The target is a DUF362 domain-containing protein from Methanobrevibacter sp.

Target sequence: MPRHLVSGLKYLTVMELKKLDFSTQEIGEILEMDRTTVSHFIHGRNLSSNSIDVARVILDLTPQDSFKMIYSLCQNEKLTFTILKYCSNNPKIRIKDSCIGCGVCVEICAMDALKLVDLNSSVDLDSCCGCLLCTDFCPTNSIEILEADGGK

Starting minibinder: NNLSTDEKVRLMAELSREFSKDIDVSDETDAQYYIDFAETLVSVAEKAGDKGTAEELREIMKEVFAELKKKYNQ

In silico complex, binder last:
Amino acid sequence: MPRHLVSGLKYLTVMELKKLDFSTQEIGEILEMDRTTVSHFIHGRNLSSNSIDVARVILDLTPQDSFKMIYSLCQNEKLTFTILKYCSNNPKIRIKDSCIGCGVCVEICAMDALKLVDLNSSVDLDSCCGCLLCTDFCPTNSIEILEADGGK
Amino acid sequence: NNLSTDEKVRLMAELSREFSKDIDVSDETDAQYYIDFAETLVSVAEKAGDKGTAEELREIMKEVFAELKKKYNQ
């Protein structure tokens, strides 16, 4: 595991969690990091700008490419989805009427953000990390990716 | 984030070389993580029009595959 590259991703996640008012203890528990290391990240003295810049480039890729690269670097499913949840520009998805209720997306979603409701998949956007893996496997192309509207 | 295309290419190449040095080729799972990473990065580089980075990554992947093949044939 390339530790300084993973540290850049963890740094950005720490800063996002801090914006959401998580304590250093809570952040450490979420990211499986020592509280002292979390505190050092918050004060901005532990990382080279190159590690942070690489992390930003990875997060600026398409959601699927970001997931694939973060997963292969972190080698940890929980950490990968946590980074995506807090650091990616989370796309919204919607299930179109063309959905046949096959359940493939439900089975592959590691965040359990998708459920079958009657004949359709239904999405919980608060649980969704925005990795968009489900769109690659939907046999009817029934998962619509919604563009972000300037934060309104 | 104001990185130029050239700066992004350099960072991606550095990322690939650093990751390749961390691979334990005796561990099939570790090798597979690198392969998945490198294939993704080749795709990203090609989408950006950076054929030089894509070729460098393929050369590194060939070295990893060669080491894996030697172990399975021994």

All structures and effects described here are computed predictions, and none has been verified by experiment.

## Variant 1

Val44, on the binder's second helix, packs against target Leu61 and Asp65. Swapping Val44 to Asp is expected to reduce affinity sharply relative to the starting design, our first reference. No reliable binding mode emerges, probably because a carboxylate suits neither the nonpolar leucine nor the like-charged aspartate.

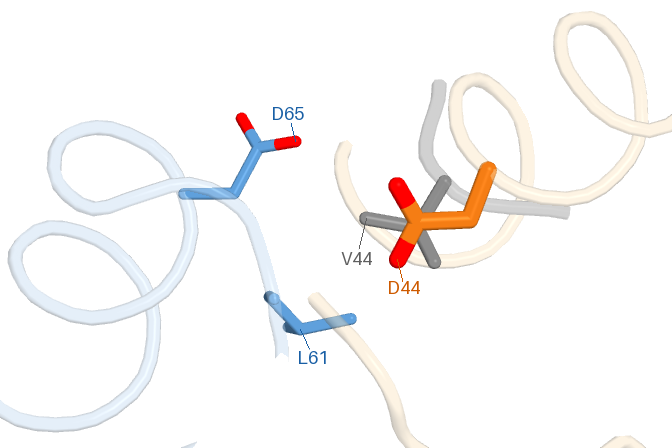
Val44 (gray) to Asp (orange), overlaid on the reference pose, with target Leu61 and Asp65 (blue). Here and below, any dashes link polar atoms that lie close in one sampled model; a bond that most other predictions lack is treated as absent in the text.

## Variant 2

Leu15 to Ala trims a first-helix side chain resting on target Leu5 and Val54. A large gain in affinity is predicted, and this becomes the reference. Alanine keeps both contacts, which suggests that leucine is bulkier than this spot comfortably allows.

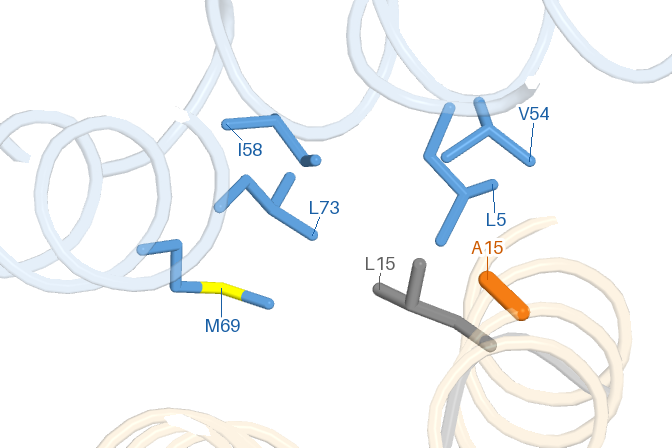
Leu15 to Ala, with target Leu5, Val54, Ile58, Met69 and Leu73.

## Variant 3

Glu18 to Phe, Phe19 to Asn and Phe37 to Asn come together. Glu18 touches target His4 and Leu5. Both phenylalanines meet target Ser72 and Leu73, with Phe19 also reaching Pro2 and Phe37 reaching Met69. The combination is expected to reduce affinity greatly. It has no dependable pose, plausibly because small amides cannot replace two rings on a largely nonpolar patch.

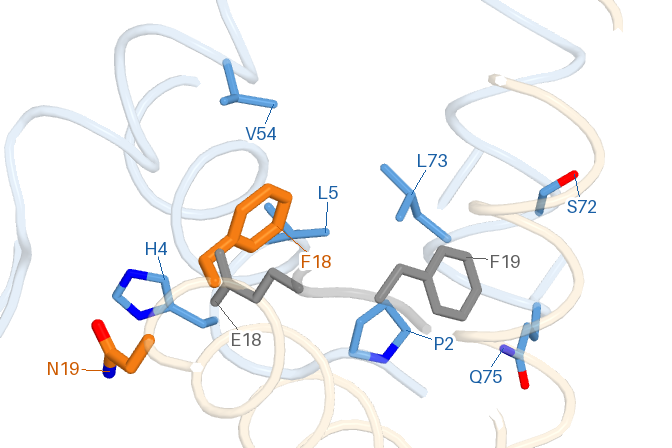
Phe19 to Asn and Glu18 to Phe, overlaid on the reference pose, with target Pro2, His4, Leu5 and Leu73.

## Variant 4

Phe19 to Tyr adds a hydroxyl to the ring lying against target Pro2, Ser72 and Leu73. Predicted affinity is essentially unchanged, so the reference stays. Tyrosine contacts target Pro2, Leu5 and Leu73 and hydrogen-bonds to the Ser72 backbone, while binder Phe37 loses Ser72. The gains and losses may cancel.

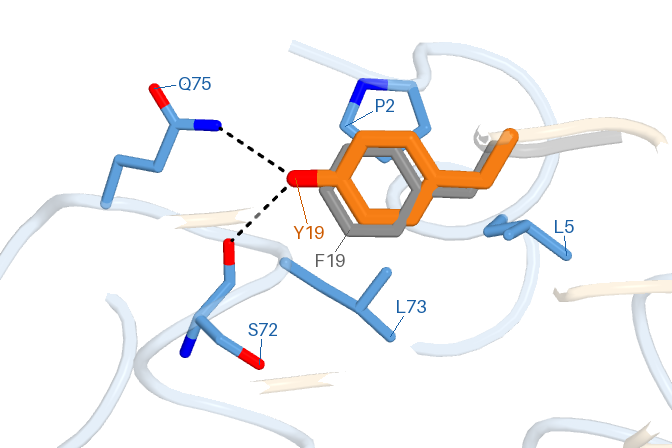
Phe19 to Tyr, with target Pro2, Leu5, Ser72 and Leu73.

## Variant 5

This variant combines Lys8 to Ile, Ala15 to Leu and Ala45 to Leu. Lys8 touches target Val57 and forms a salt bridge with Asp60, Ala15 meets target Leu5 and Val54, and Ala45 has no consistent target contact. Affinity is expected to fall steeply, and the binder cannot be placed reliably. Restoring the less favorable Leu15 probably contributes.

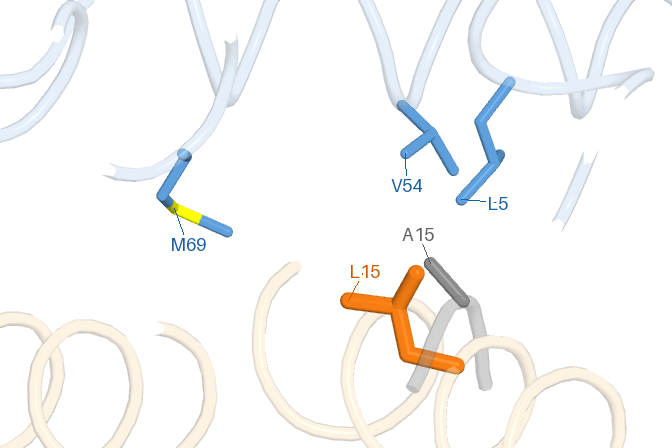
Ala15 to Leu, with target Leu5, Val54 and Met69.

## Variant 6

Phe19 to Tyr returns with Asp30 to Glu and Phe37 to Arg. The two rings cover target Pro2, Met69, Ser72 and Leu73, while Asp30 grazes target Met1 and Gln75. The set is expected to reduce affinity severely, leaving no credible pose. Since tyrosine alone is tolerated, a charged arginine facing nonpolar residues is the main suspect.

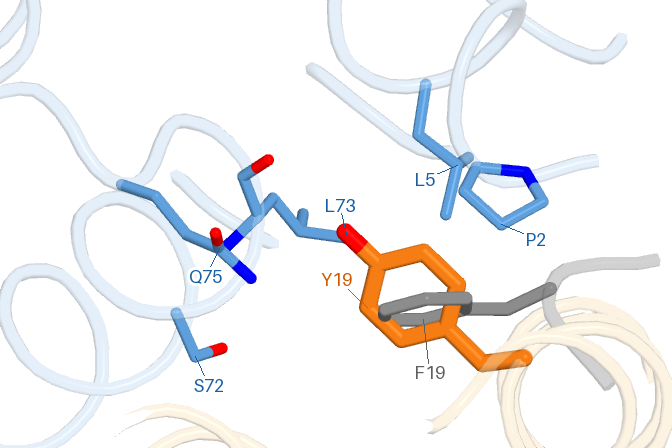
Phe19 to Tyr, with target Pro2, Ser72, Leu73 and Gln75.

## Variant 7

Tyr33 to Met replaces a second-helix ring that sits against target Ser72 and Gln75. Much weaker binding is predicted. Methionine retains only Gln75, and binder Phe37 also loses Ser72. A rigid ring may support this local packing better than a flexible chain.

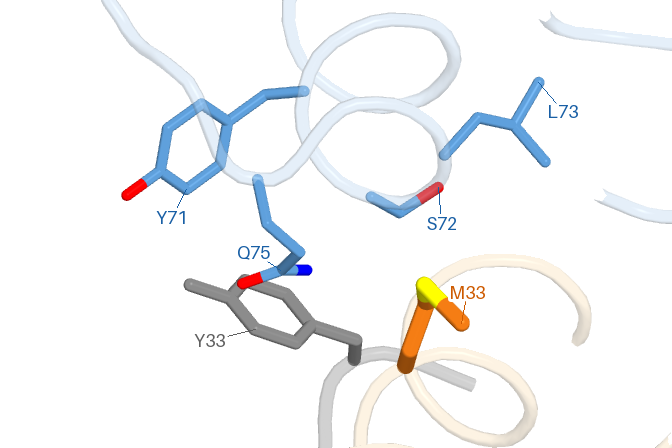
Tyr33 to Met, with target Tyr71, Ser72 and Gln75.

## Variant 8

Phe37 to Leu changes the second-helix residue covering target Met69, Ser72 and Leu73. This single swap is expected to reduce affinity drastically, and no trustworthy complex results. Being hydrophobic is apparently not enough here, and the ring's size and flat shape probably matter.

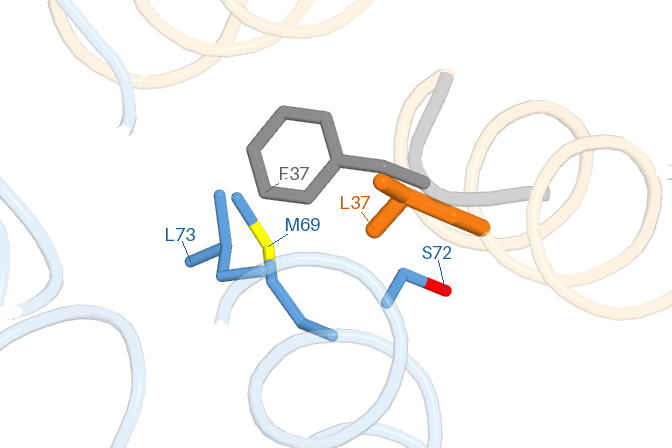
Phe37 to Leu, with target Met69, Ser72 and Leu73.

## Variant 9

Leu11 to Ile and Glu14 to Phe accompany Phe37 to Leu. Leu11 contacts target Asp53 and Val54, Glu14 brushes target Asn50, and Phe37 covers target Met69, Ser72 and Leu73. Expected affinity drops far below the reference, with no well-defined pose. Leu37 could explain that alone, so the other two swaps cannot be judged.

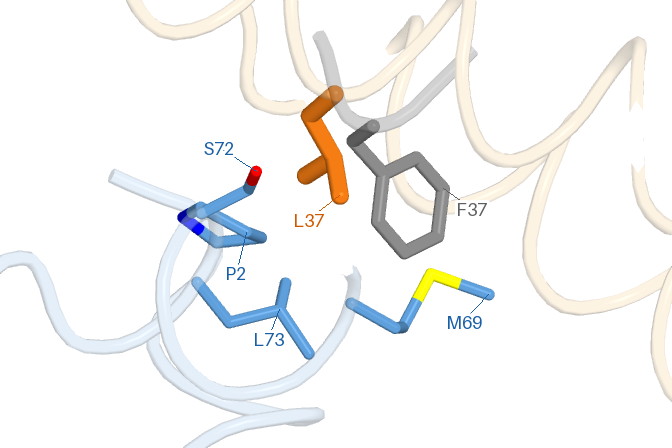
Phe37 to Leu, with target Pro2, Met69, Ser72 and Leu73.

## Variant 10

Phe19 to His changes the ring facing target Pro2, Ser72 and Leu73. The swap is expected to reduce affinity. Histidine keeps only Pro2, and binder Phe37 loses Ser72, suggesting that a smaller, more polar ring covers this patch less well.

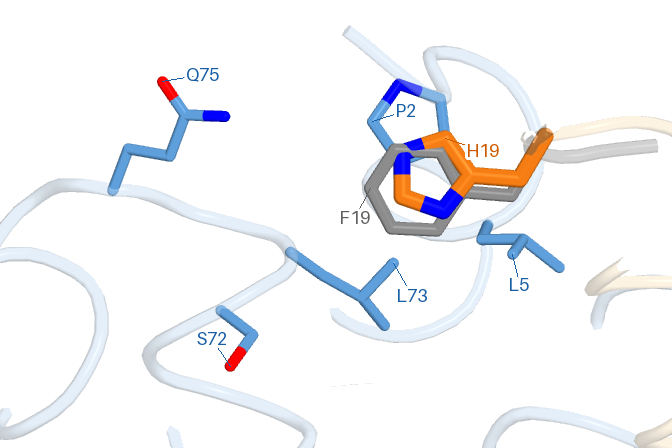
Phe19 to His, with target Pro2, Ser72 and Leu73.

## Variant 11

Here the swaps are Lys8 to Asp, Asp22 to Phe and Asp36 to Glu. Lys8 engages target Val57 and Asp60, Asp22 touches target Pro2, and Asp36 skims target Ser72. A large loss of affinity is predicted.

The binder shifts, and its Leu11 loses target Asp53. Phe22 meets target Met1 and Pro2, Glu36 remains peripheral, and Asp8 hardly reaches Val57 and makes no salt bridge. Charge reversal near Asp60 is a plausible cause, though it is not isolated.

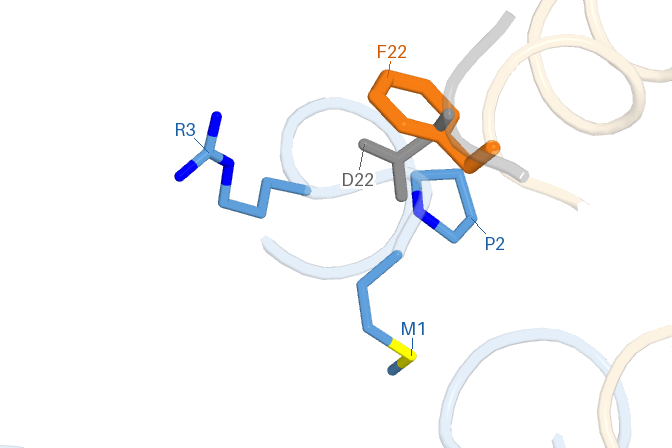
Asp22 to Phe, with target Met1, Pro2 and Arg3.

## Variant 12

Glu14 to Arg reverses a first-helix charge in glancing contact with target Asn50. Affinity is expected to decline. Arginine actually gains a hydrogen bond to Asn50, so the contacts do not explain the result.

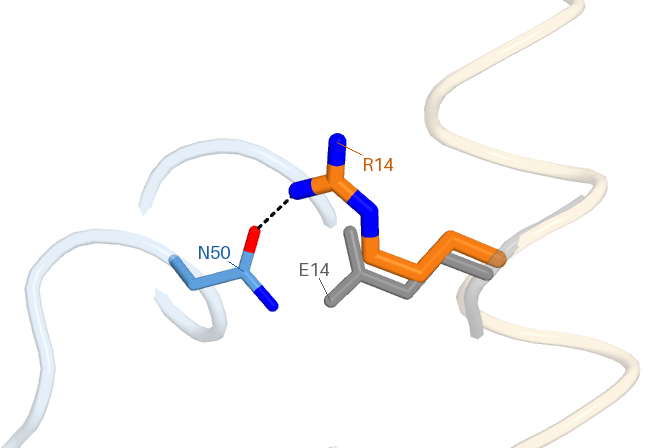
Glu14 to Arg, with target Asn50.

## Variant 13

Phe19 to Leu puts a branched side chain where the ring meets target Pro2, Ser72 and Leu73. This is expected to reduce affinity strongly. Leucine contacts target Met1, Pro2 and Leu5 instead. Binder Met12 gains target Leu61, but Ala15 and Thr40 lose target Leu5 and Asp65, respectively. Spanning from Pro2 to Leu73 seems to require a large ring.

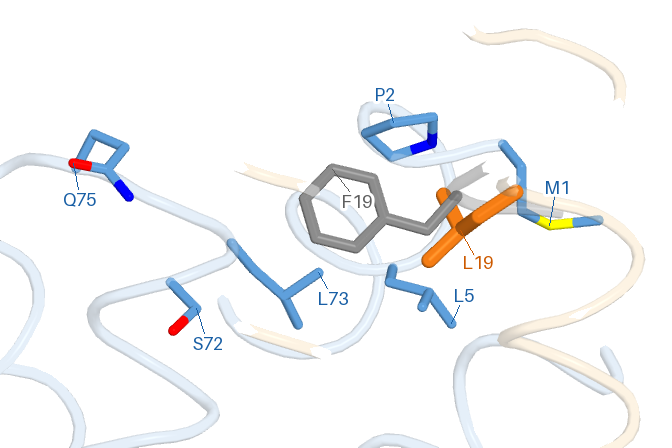
Phe19 to Leu, with target Met1, Pro2, Leu5 and Leu73.

## Variant 14

Glu18 to His, Asp22 to Leu and Leu41 to Phe are made together. Glu18 lies against target His4 and Leu5, Asp22 against target Pro2, and Leu41 against target Met69. Predicted binding is far weaker, and the binder's placement is uncertain. Crowding by Phe41 is one possibility, but any of the three could be responsible.

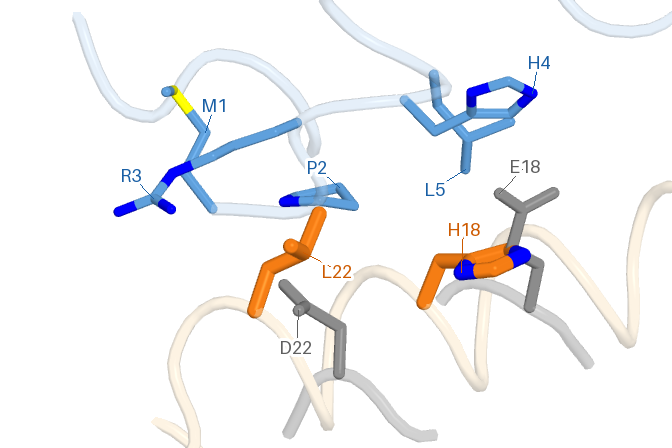
Asp22 to Leu and Glu18 to His, overlaid on the reference pose, with target Pro2, His4 and Leu5.

## Variant 15

Ala13 to Lys and, on the third helix, Phe65 to Leu join Phe19 to Tyr. Of the old residues, only Phe19 consistently touches the target, at Pro2, Ser72 and Leu73. The trio is expected to enhance affinity and becomes the reference.

Tyr19 packs against target Pro2 and Leu73 and hydrogen-bonds to Gln75 and the Ser72 backbone. Binder Leu3 gains target Asp53 and Leu11 gains target Asn50, while Lys8 loses its salt bridge and Phe37 loses Ser72. Tyrosine alone is neutral, so the swaps outside the interface may help by adjusting how the helices sit. No single swap can take the credit.

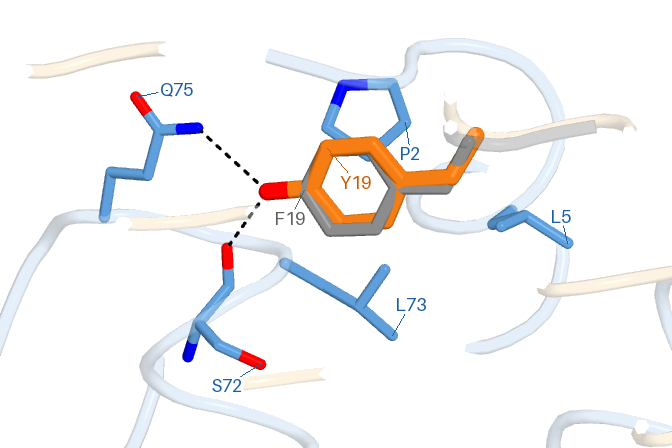
Phe19 to Tyr, with target Pro2, Ser72, Leu73 and Gln75.

## Variant 16

This variant brings together Arg10 to Ile, Ala15 to Gly and Phe37 to Ser. Arg10 has no stable target partner, Ala15 meets target Leu5 and Val54, and Phe37 rests on target Met69 and Leu73. Expected affinity falls heavily, with no convincing pose. Losing the ring is a likely cause, and glycine may also loosen the first helix.

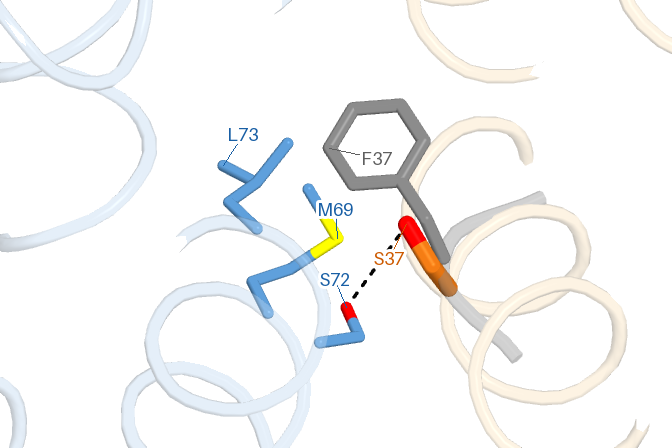
Phe37 to Ser, with target Met69, Ser72 and Leu73.

## What the predictions favor

The best design is variant 15, carrying Ala13 to Lys, Leu15 to Ala, Phe19 to Tyr and Phe65 to Leu. Its modelled interface is well defined, and its predicted affinity is far above that of the starting design.

Final sequence: NNLSTDEKVRLMKEASREYSKDIDVSDETDAQYYIDFAETLVSVAEKAGDKGTAEELREIMKEVLAELKKKYNQ

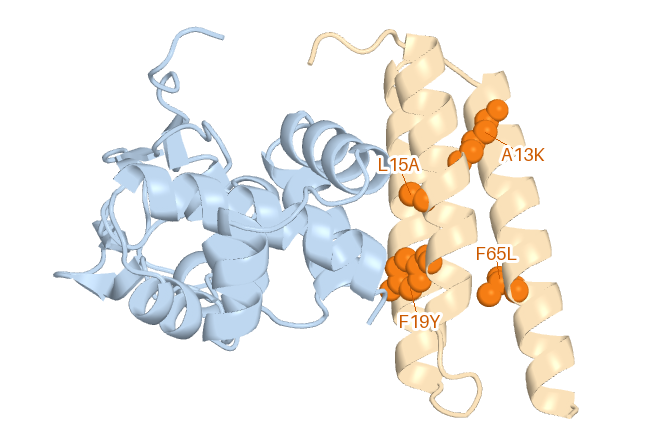
The final complex, with the target pale blue, the binder pale orange and side chains that differ from the start as orange spheres.

The predictions favor a mostly nonpolar face built from two helices. On the first, position 15 prefers alanine to leucine against target Leu5 and Val54, and position 19 wants Phe or Tyr spanning target Pro2 and Leu73. Binder Lys8, Leu11 and Met12 add packing around target Val54, Val57 and Ile58.

On the second helix, the favored residues are Tyr33 beside target Ser72 and Gln75, Phe37 on target Met69 and Leu73, and Val44 against target Leu61 and Asp65. Binder Thr40 and Leu41 also cover Met69, and Lys47 forms a salt bridge with Asp65, though none of these three is tested alone.

The predictions argue against smaller or nonaromatic replacements at binder positions 19, 33 and 37, bulk at 15, arginine at 14, and negative charge at 44 or, less certainly, at 8. An extra hydrogen bond is not enough by itself to raise predicted affinity, so preserving the fit of the rings comes first.